Researcher: The target is a Lysobacter protein containing an RNA polymerase sigma factor 70 region 4 type 2 domain: MDADFPLPFDKRLPTPAERVWAEFLSVLDALPPTARAAFMLHDVFGATLEDVSNVLGQPPAACREQLAMARRCAHEHARRLASPTRPS

The starting nanobody, numbered sequentially along its chain, is: QVQLVESGGGLVQPGGSLRLSCAASGFTFGINIMNWYRQVPGQGLEWVTSIFPRGFTLYADSVKGRFTVSRDNPKSTVSLQMNSLKPEDTGVYYCMAFIFGLRITDHWGQGTQVTVSS

In silico complex, binder last:
């Protein structure tokens, strides 16, 4: 019944993709901010390690360590992605 | 317009292998997270694996060690190599893309059937 034009400005209803993405991001909340940022820039948005190093103001070796920390965290909590909730 | 087309499904015996492919078009492929889901008859969708733009991968415990996801960004394709297949792997396999725009949206293919049976 909701065929009308309700939603470009309805910020209260996340899309299914936004719900899954928010749940994944919550897995990363325990990380230090720089480790989360390194992962988001490099693994999610495709920046090079050099770009990450420049953006964060840290040497590449530190960025690799922060990426490794974030990747381990994501592996440990990947089960959250395995239980999608379907609307009924 | 976003389009995802899965292929490579079929009938295979337990212990066998299949390689699925997902051809993507209508968006900038190399900057999106790509996913495989499966639907077992009578059950909901189950997440199988994700692959990130630079090749970081995550797997469901039920497939880890048996399945390998890969992507070819120049060719806009994602592949799923499935080894040591079990009857429990039977289902319709869907490719899904997260696309980051003003909102995050999910886009799904139409699926390819995988049947693991003697």
């Amino acid at each position: 019944m909701d065929a009308d034009f309700p939603l470009p400005f309805d910020k209260r209803l996340p899309t299914p993709a936004e719900r899954v993405w928010a749940e994944f991001l919550s897995v990363l909340d325990a990380l230090p901010p720089t480790a989360r940022a390194a992962f988001m820039l490099h693994d999610v948005f495709g920046a090079t390690l050099e770009d990450v190093s420049n953006v964060l103001g840290q040497p590449p070796a530190a960025c690799r360590e922060q990426l490794a920390m974030a990747r381990r965290c994501a592996h440990e909590h990947a089960r959250r992605l395995a239980s999608p909730t379907r609307p009924s | 317009q976003v389009q995802l087309v899965e292929s490579g499904g079929g009938l295979v015996q337990p212990g066998g292998s299949l390689r699925l492919s997902c051809a993507a078009s209508g968006f900038t492929f190399g900057i999106n997270i790509m996913n495989w889901y499966r639907q077992v008859p009578g059950q909901g969708l189950e997440w199988v694996t994700s692959i990130f733009p630079r090749g970081f991968t995550l797997y469901a415990d039920s497939v880890k060690g048996r399945f390998t996801v890969s992507r070819d960004n120049p060719k806009s394709t994602v592949s799923l190599q499935m080894n040591s297949l079990k009857p429990e792997d039977t289902g319709v396999y869907y490719c899904m893309a997260f696309i980051f725009g003003l909102r995050i949206t999910d886009h799904w293919g139409q699926g390819t059937q995988v049947t693991v049976s003697s």

Where does it sit?

Modeller: Across a mostly helical site. CDR3 lies by target Glu18 and Trp21, CDR2 spans the target's Phe39 to Gly46 stretch and the helix carrying His75, and the framework reaches target Ala78 to Ala82. Every structure and change in binding here is computed, not measured. Each mutant is built on the best design so far, the incumbent, and compared with it.

Researcher: What does R103A do in CDR3?

Modeller: It ranks worse. The arginine forms a salt bridge with target Glu18 and a hydrogen bond to the target's Leu13 backbone. Alanine's side chain can make neither, which may matter in this version of the loop, but the mutant has no reliable pose.

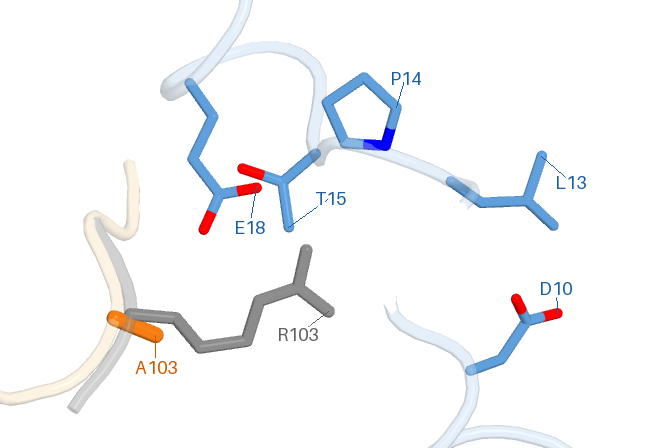
R103A overlaid on the incumbent's pose near target Leu13 and Glu18, with the old side chain gray, the new orange and target residues blue. Throughout, dashed lines are the polar contacts of just the one model drawn; the text follows the consensus of the predictions, so the two can differ.

Researcher: And L58S+R103D?

Modeller: That scores far below the incumbent. Serine shortens a CDR2 leucine resting on target Ala74, His75 and Ala78, while aspartate reverses the charge facing target Glu18. The placement is uncertain, and the two effects cannot be separated.

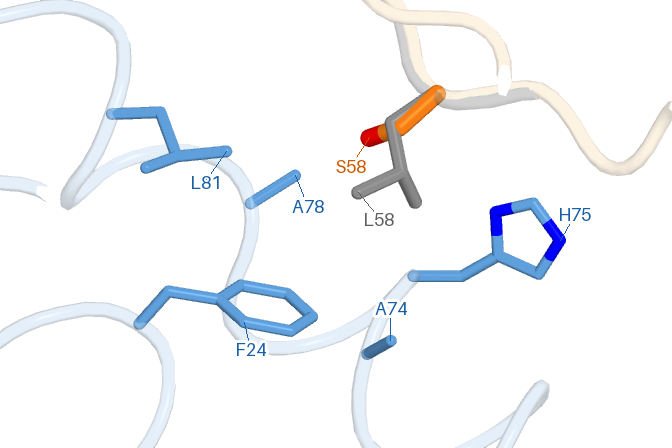
L58S overlaid on the incumbent's pose by target Ala74, His75 and Ala78.

Researcher: How about P53R in CDR2?

Modeller: It is predicted to strengthen binding greatly and becomes the incumbent. Proline packs against target Val44. Arginine lies against target Phe45 and Gly46 and makes a backbone-to-backbone hydrogen bond with target Asp43, plausibly using the amide hydrogen that proline lacks. Binder Asn32 also gains a bond to the target's Val44 backbone.

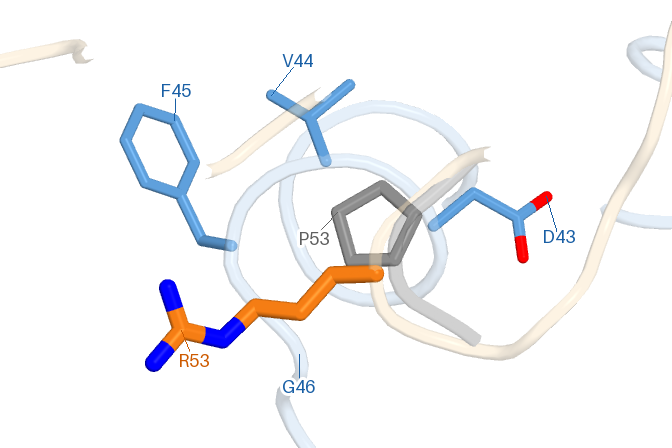
P53R beside target Asp43, Val44, Phe45 and Gly46.

Researcher: What happens with N32Q+F56D?

Modeller: Predicted binding weakens sharply. Glutamine lengthens the CDR1 side chain bonded to target Val44. Aspartate replaces a CDR2 ring nestled among target Phe39, Asp43, Arg71, Ala74 and His75. Either could be costly, and no dependable pose emerges.

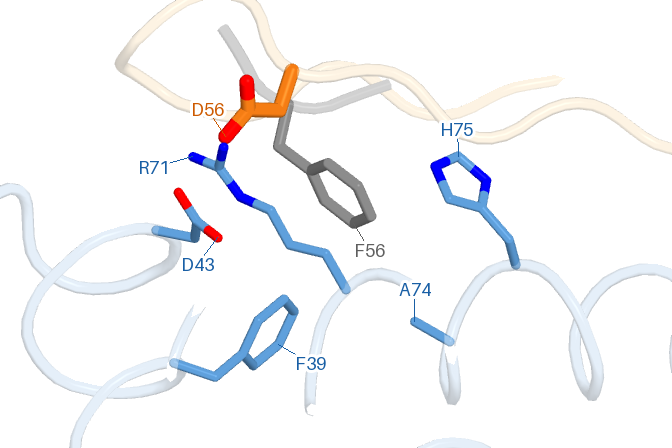
F56D overlaid on the incumbent's pose among target Phe39, Asp43, Arg71 and His75.

Researcher: Now D106I, in CDR3?

Modeller: It ranks much worse. Aspartate rests against target Ala17, whereas isoleucine finds no lasting contact. The pose shifts: binder Phe98 trades target Ala17 for Trp21, and binder Arg103 loses its salt bridge to target Glu18. The cost may come from that rearrangement.

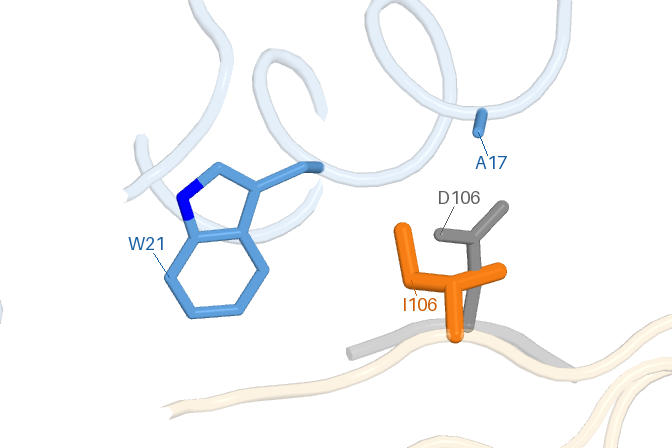
D106I near target Ala17 and Trp21, with the old binder laid onto the new pose.

Researcher: What about F56T?

Modeller: It is expected to reduce affinity substantially. Threonine hydrogen-bonds to target Asp43 and Arg71, but gives up the ring's broad packing, and some CDR3 contacts disappear. The new polar bonds apparently cannot repay the lost surface.

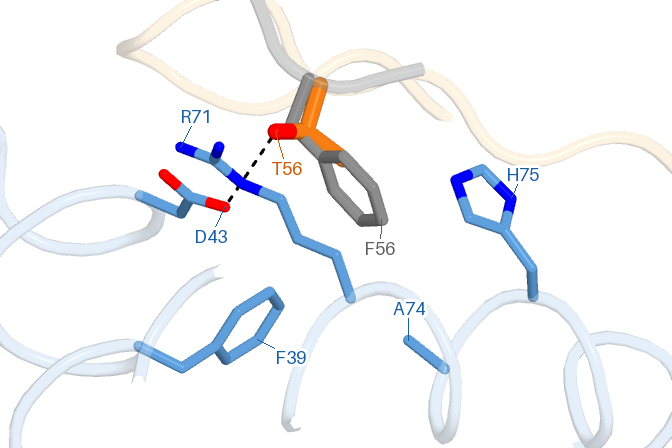
F56T among target Phe39, Asp43, Arg71, Ala74 and His75.

Researcher: And R53Y+F56Q together?

Modeller: The pair scores far below the incumbent. Tyrosine replaces the flexible arginine along target Phe45 and Gly46, and polar glutamine replaces the ring against target Phe39. Without a trustworthy pose, neither can be singled out.

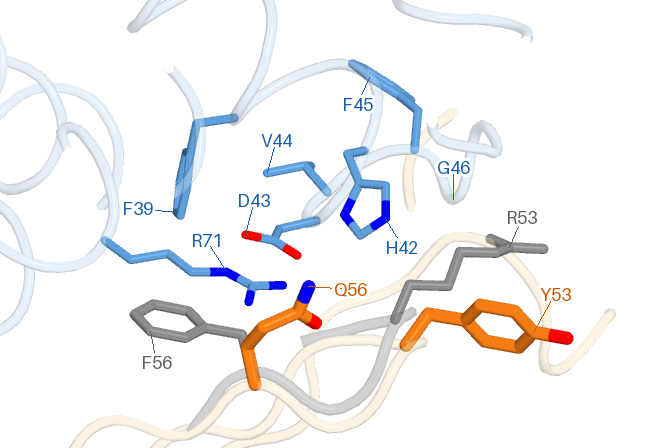
R53Y+F56Q overlaid on the incumbent's pose near target Phe39, Asp43, Phe45 and Gly46.

Researcher: How does L58E+D106E fare?

Modeller: It is predicted to weaken binding greatly. One glutamate puts charge where leucine now packs against target Phe24, Ala74 and His75; the other lengthens the acid beside target Ala17. Burying a charge is generally costly, but the pose is too uncertain to show that here.

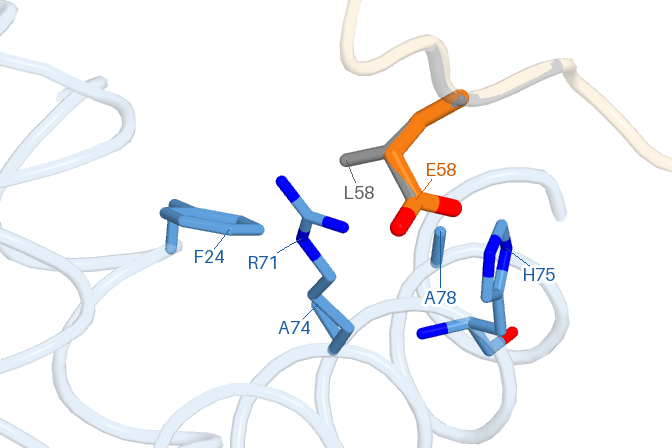
L58E overlaid on the incumbent's pose by target Phe24, Ala74 and His75.

Researcher: What does F56M give?

Modeller: A much worse rank. Methionine keeps target Phe39 and Arg71 but loses Asp43, Ala74 and His75, and binder Phe52 leaves target Phe24. Hydrophobicity alone seems insufficient; the ring's flat shape probably matters.

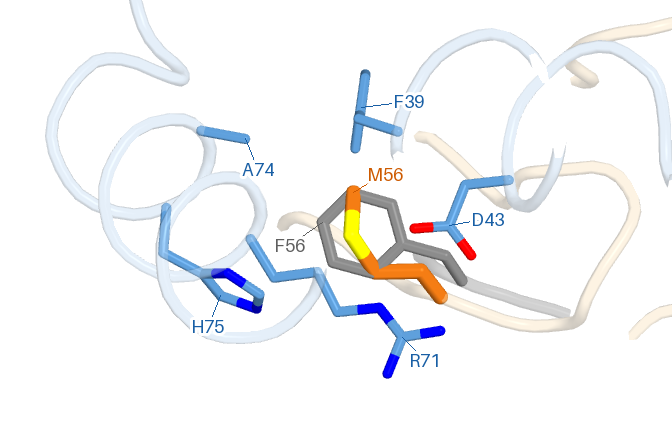
F56M among target Phe39, Asp43, Arg71, Ala74 and His75.

Researcher: And L58Y?

Modeller: It scores far below the incumbent, with no credible pose. Leucine's place against target Phe24, Ala74 and His75 may suit a medium-sized nonpolar side chain, making tyrosine too bulky or too polar.

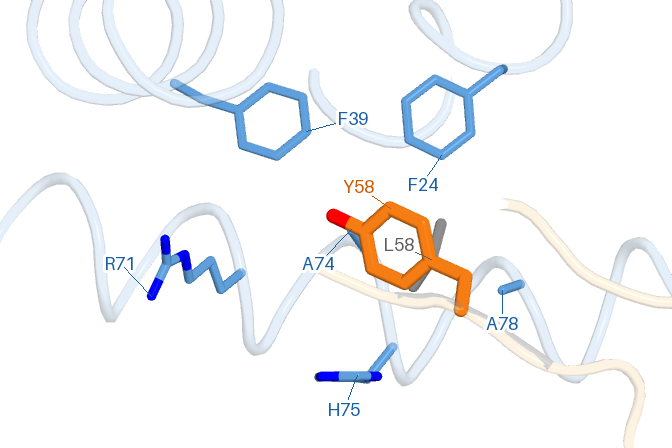
L58Y overlaid on the incumbent's pose by target Phe24, Ala74 and His75.

Researcher: What about R103D alone?

Modeller: It is expected to reduce affinity. Arginine's bonds to target Leu13 and Glu18 go, aspartate finds no stable partner, and binder Ile104 loses target Thr15 and Ala17. In this loop arrangement, an acid seems to have nothing to pair with.

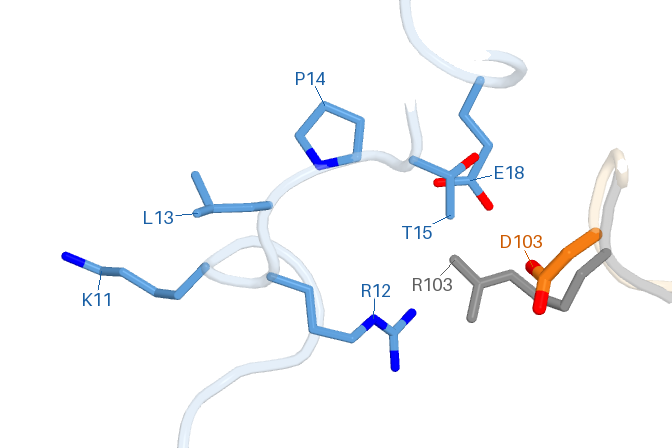
R103D near target Arg12, Leu13, Thr15 and Glu18.

Researcher: How does R53H compare?

Modeller: It ranks far worse. Histidine keeps the backbone bond to target Asp43 and the contact with Gly46, but misses Phe45, and binder Asn32 loses its bond to target Val44. So the backbone bond seems only part of arginine's advantage; its reach or charge probably contributes.

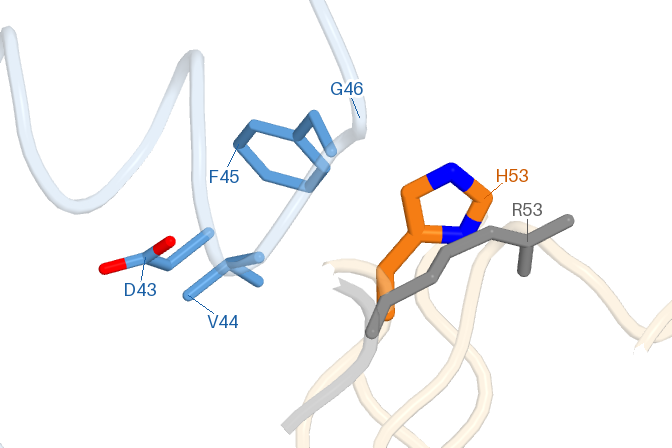
R53H beside target Asp43, Val44, Phe45 and Gly46.

Researcher: What of F98Y+I104H in CDR3?

Modeller: It is expected to enhance affinity and takes over as incumbent. The pose shifts. Phe98 lies on target Ala17 and Val20, whereas tyrosine meets Glu18 and Trp21. Histidine only grazes target Glu18, giving up isoleucine's packing and backbone bonds. Binder Ser50 gains target Trp21, Phe100 trades target Trp21 for Leu25 and Met40, and Arg103 leaves target Glu18. The repacking may explain the gain, but neither mutation earns the credit alone.

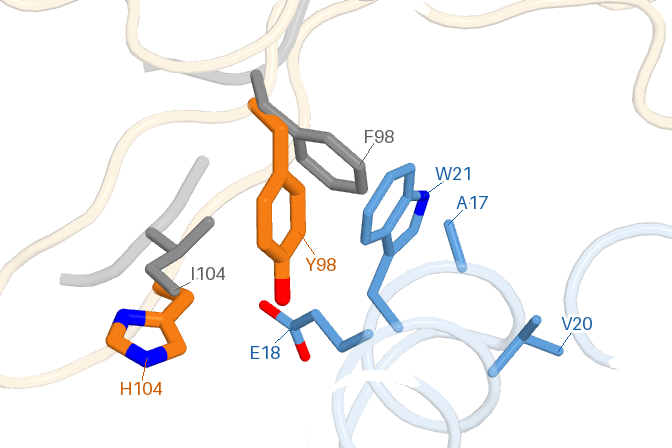
F98Y+I104H near target Ala17, Glu18, Val20 and Trp21.

Researcher: And Y98S+T105R?

Modeller: That scores far below the new incumbent. Serine loses tyrosine's packing on target Glu18 and Trp21. Arginine replaces a CDR3 threonine that brushes target Glu18, yet forms no lasting salt bridge. The pose moves and binder Phe100 loses target Met40; either mutation could be responsible.

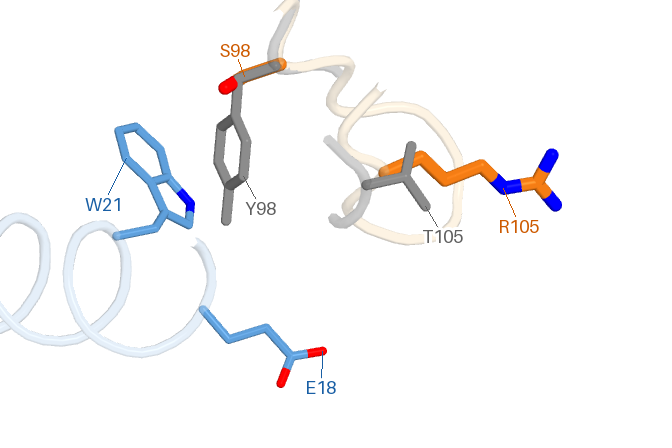
Y98S+T105R near target Glu18 and Trp21.

Researcher: What does F100W do?

Modeller: It is predicted to weaken binding markedly. Both CDR3 rings touch target Leu25, Met40, Val44 and Phe45, and only binder Arg103's bond to target Leu13 is lost. Crowding is possible, but the contacts do not explain so large a drop.

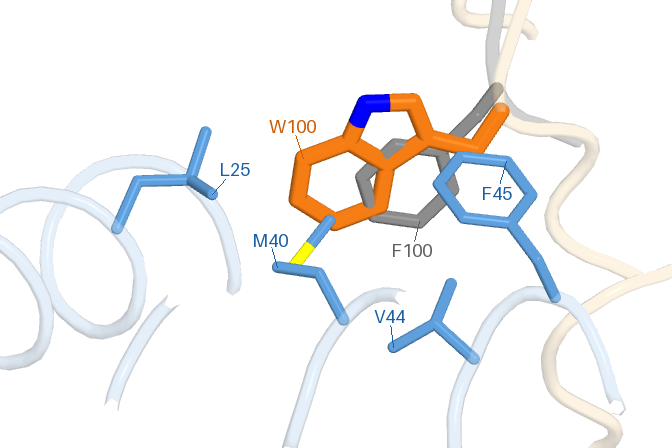
F100W by target Leu25, Met40, Val44 and Phe45, with the old binder laid onto the new pose.

Researcher: And R103D on this incumbent?

Modeller: Here it ranks better and is carried forward. The arginine now lies against target Arg12, a like charge, bonding to the target's Arg12 and Leu13 backbone. Aspartate forms a salt bridge with that Arg12 instead. Binder Thr105 gains hydrogen bonds to target Glu18, although Tyr98 loses touch with it. The earlier pose shift has apparently changed which charge suits this position.

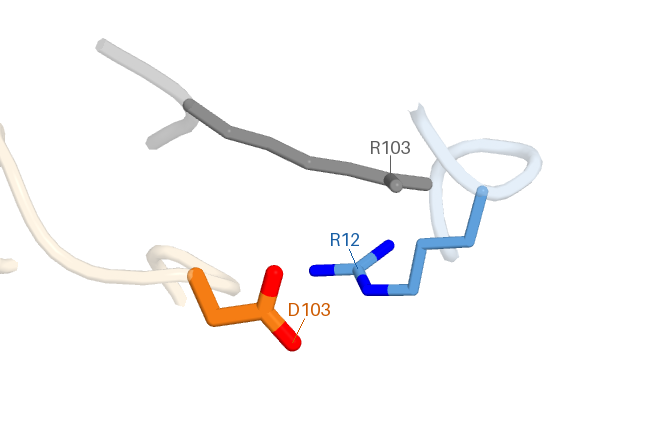
R103D beside target Arg12, with the old binder laid onto the new pose.

Researcher: How about R54F+H104A?

Modeller: It is expected to reduce affinity greatly. In CDR2, Arg54 lies against target His42, Asp43 and Gly46 and hydrogen-bonds to the Gly46 backbone, which a phenyl ring cannot do. Alanine removes a slight contact with target Glu18. The arginine looks the larger loss, but no secure pose or single mutant confirms it.

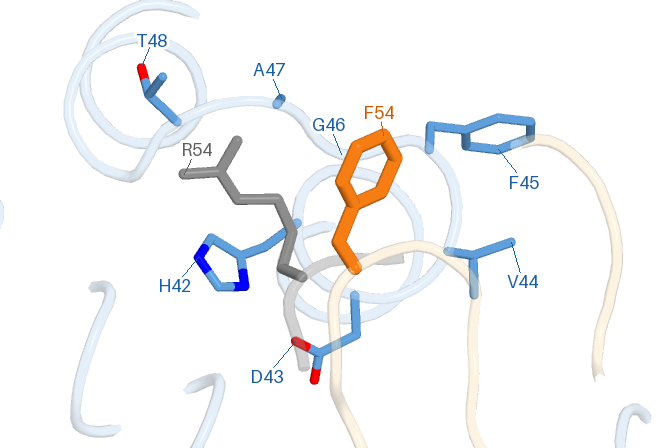
R54F near target His42, Asp43 and Gly46.

Researcher: What happens with S50D?

Modeller: It ranks much worse. This small CDR2 serine sits against target Trp21, where a larger, charged group could be hard to bury. The mutant's placement is unresolved, so that remains an inference.

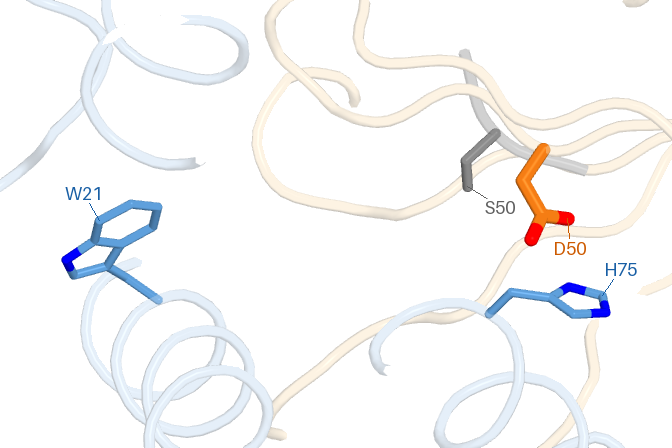
S50D near target Trp21 and His75.

Researcher: And N35D+F100L?

Modeller: It scores below the incumbent. CDR1 loses asparagine's light touch on target Trp21. Leucine keeps target Phe45 and gains Trp21, but loses Leu25, Met40 and Val44. Binder Tyr37, Ser50 and Phe52 also lose their contacts with target Trp21. New framework contacts with target Pro16 and Val20 apparently fall short, though the mutations' shares are unknown.

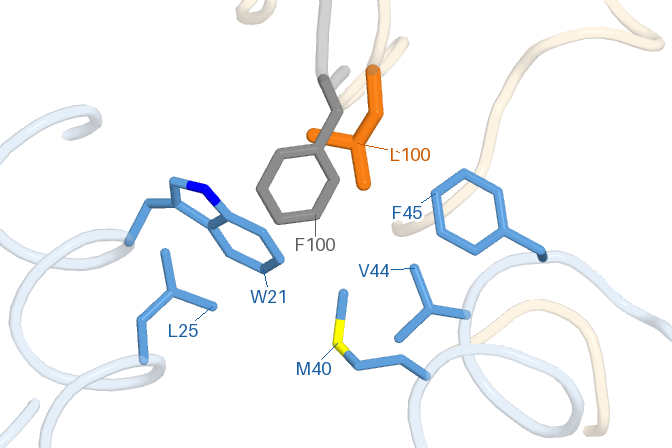
F100L among target Trp21, Leu25, Met40, Val44 and Phe45.

Researcher: Which design is best overall?

Modeller: The one carrying P53R+F98Y+R103D+I104H. It ranks far better than the start, and its interface is predicted with confidence: QVQLVESGGGLVQPGGSLRLSCAASGFTFGINIMNWYRQVPGQGLEWVTSIFRRGFTLYADSVKGRFTVSRDNPKSTVSLQMNSLKPEDTGVYYCMAYIFGLDHTDHWGQGTQVTVSS

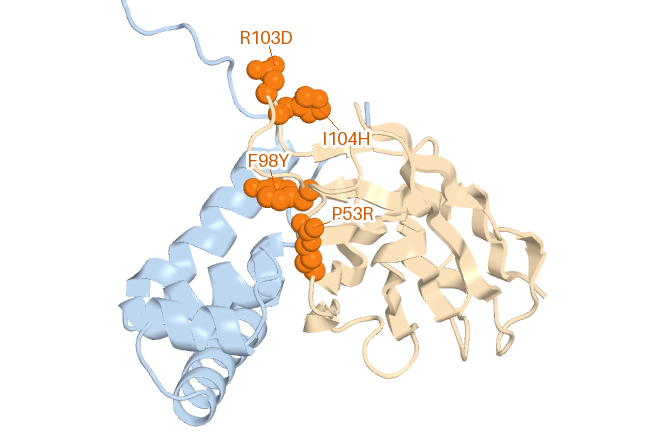
The final complex, with the target pale blue, the binder pale orange and side chains that differ from the start as orange spheres.

Researcher: What does this target want from a binder?

Modeller: The predictions favor a nonpolar core with well-placed polar bonds around it. In the binder, that means phenylalanine at 56 against target Phe39 and His75, leucine at 58 against target Phe24, and phenylalanine at 100 against target Leu25, Met40, Val44 and Phe45. Small Ser50 and aromatic Tyr98 meet target Trp21, the tyrosine having arrived together with His104. Arginines at 53 and 54 follow the target's Asp43 to Gly46 stretch, and Asp106 stays by target Ala17. The charge at 103 should match its partner: positive facing target Glu18, negative facing target Arg12.

The predictions argue against trading the ring at 56 for polar bonds or a flexible chain, enlarging 58 or 100, putting an acid at 50 or making 106 hydrophobic. They also argue against assuming that a mutation's effect stays the same once the pose has moved.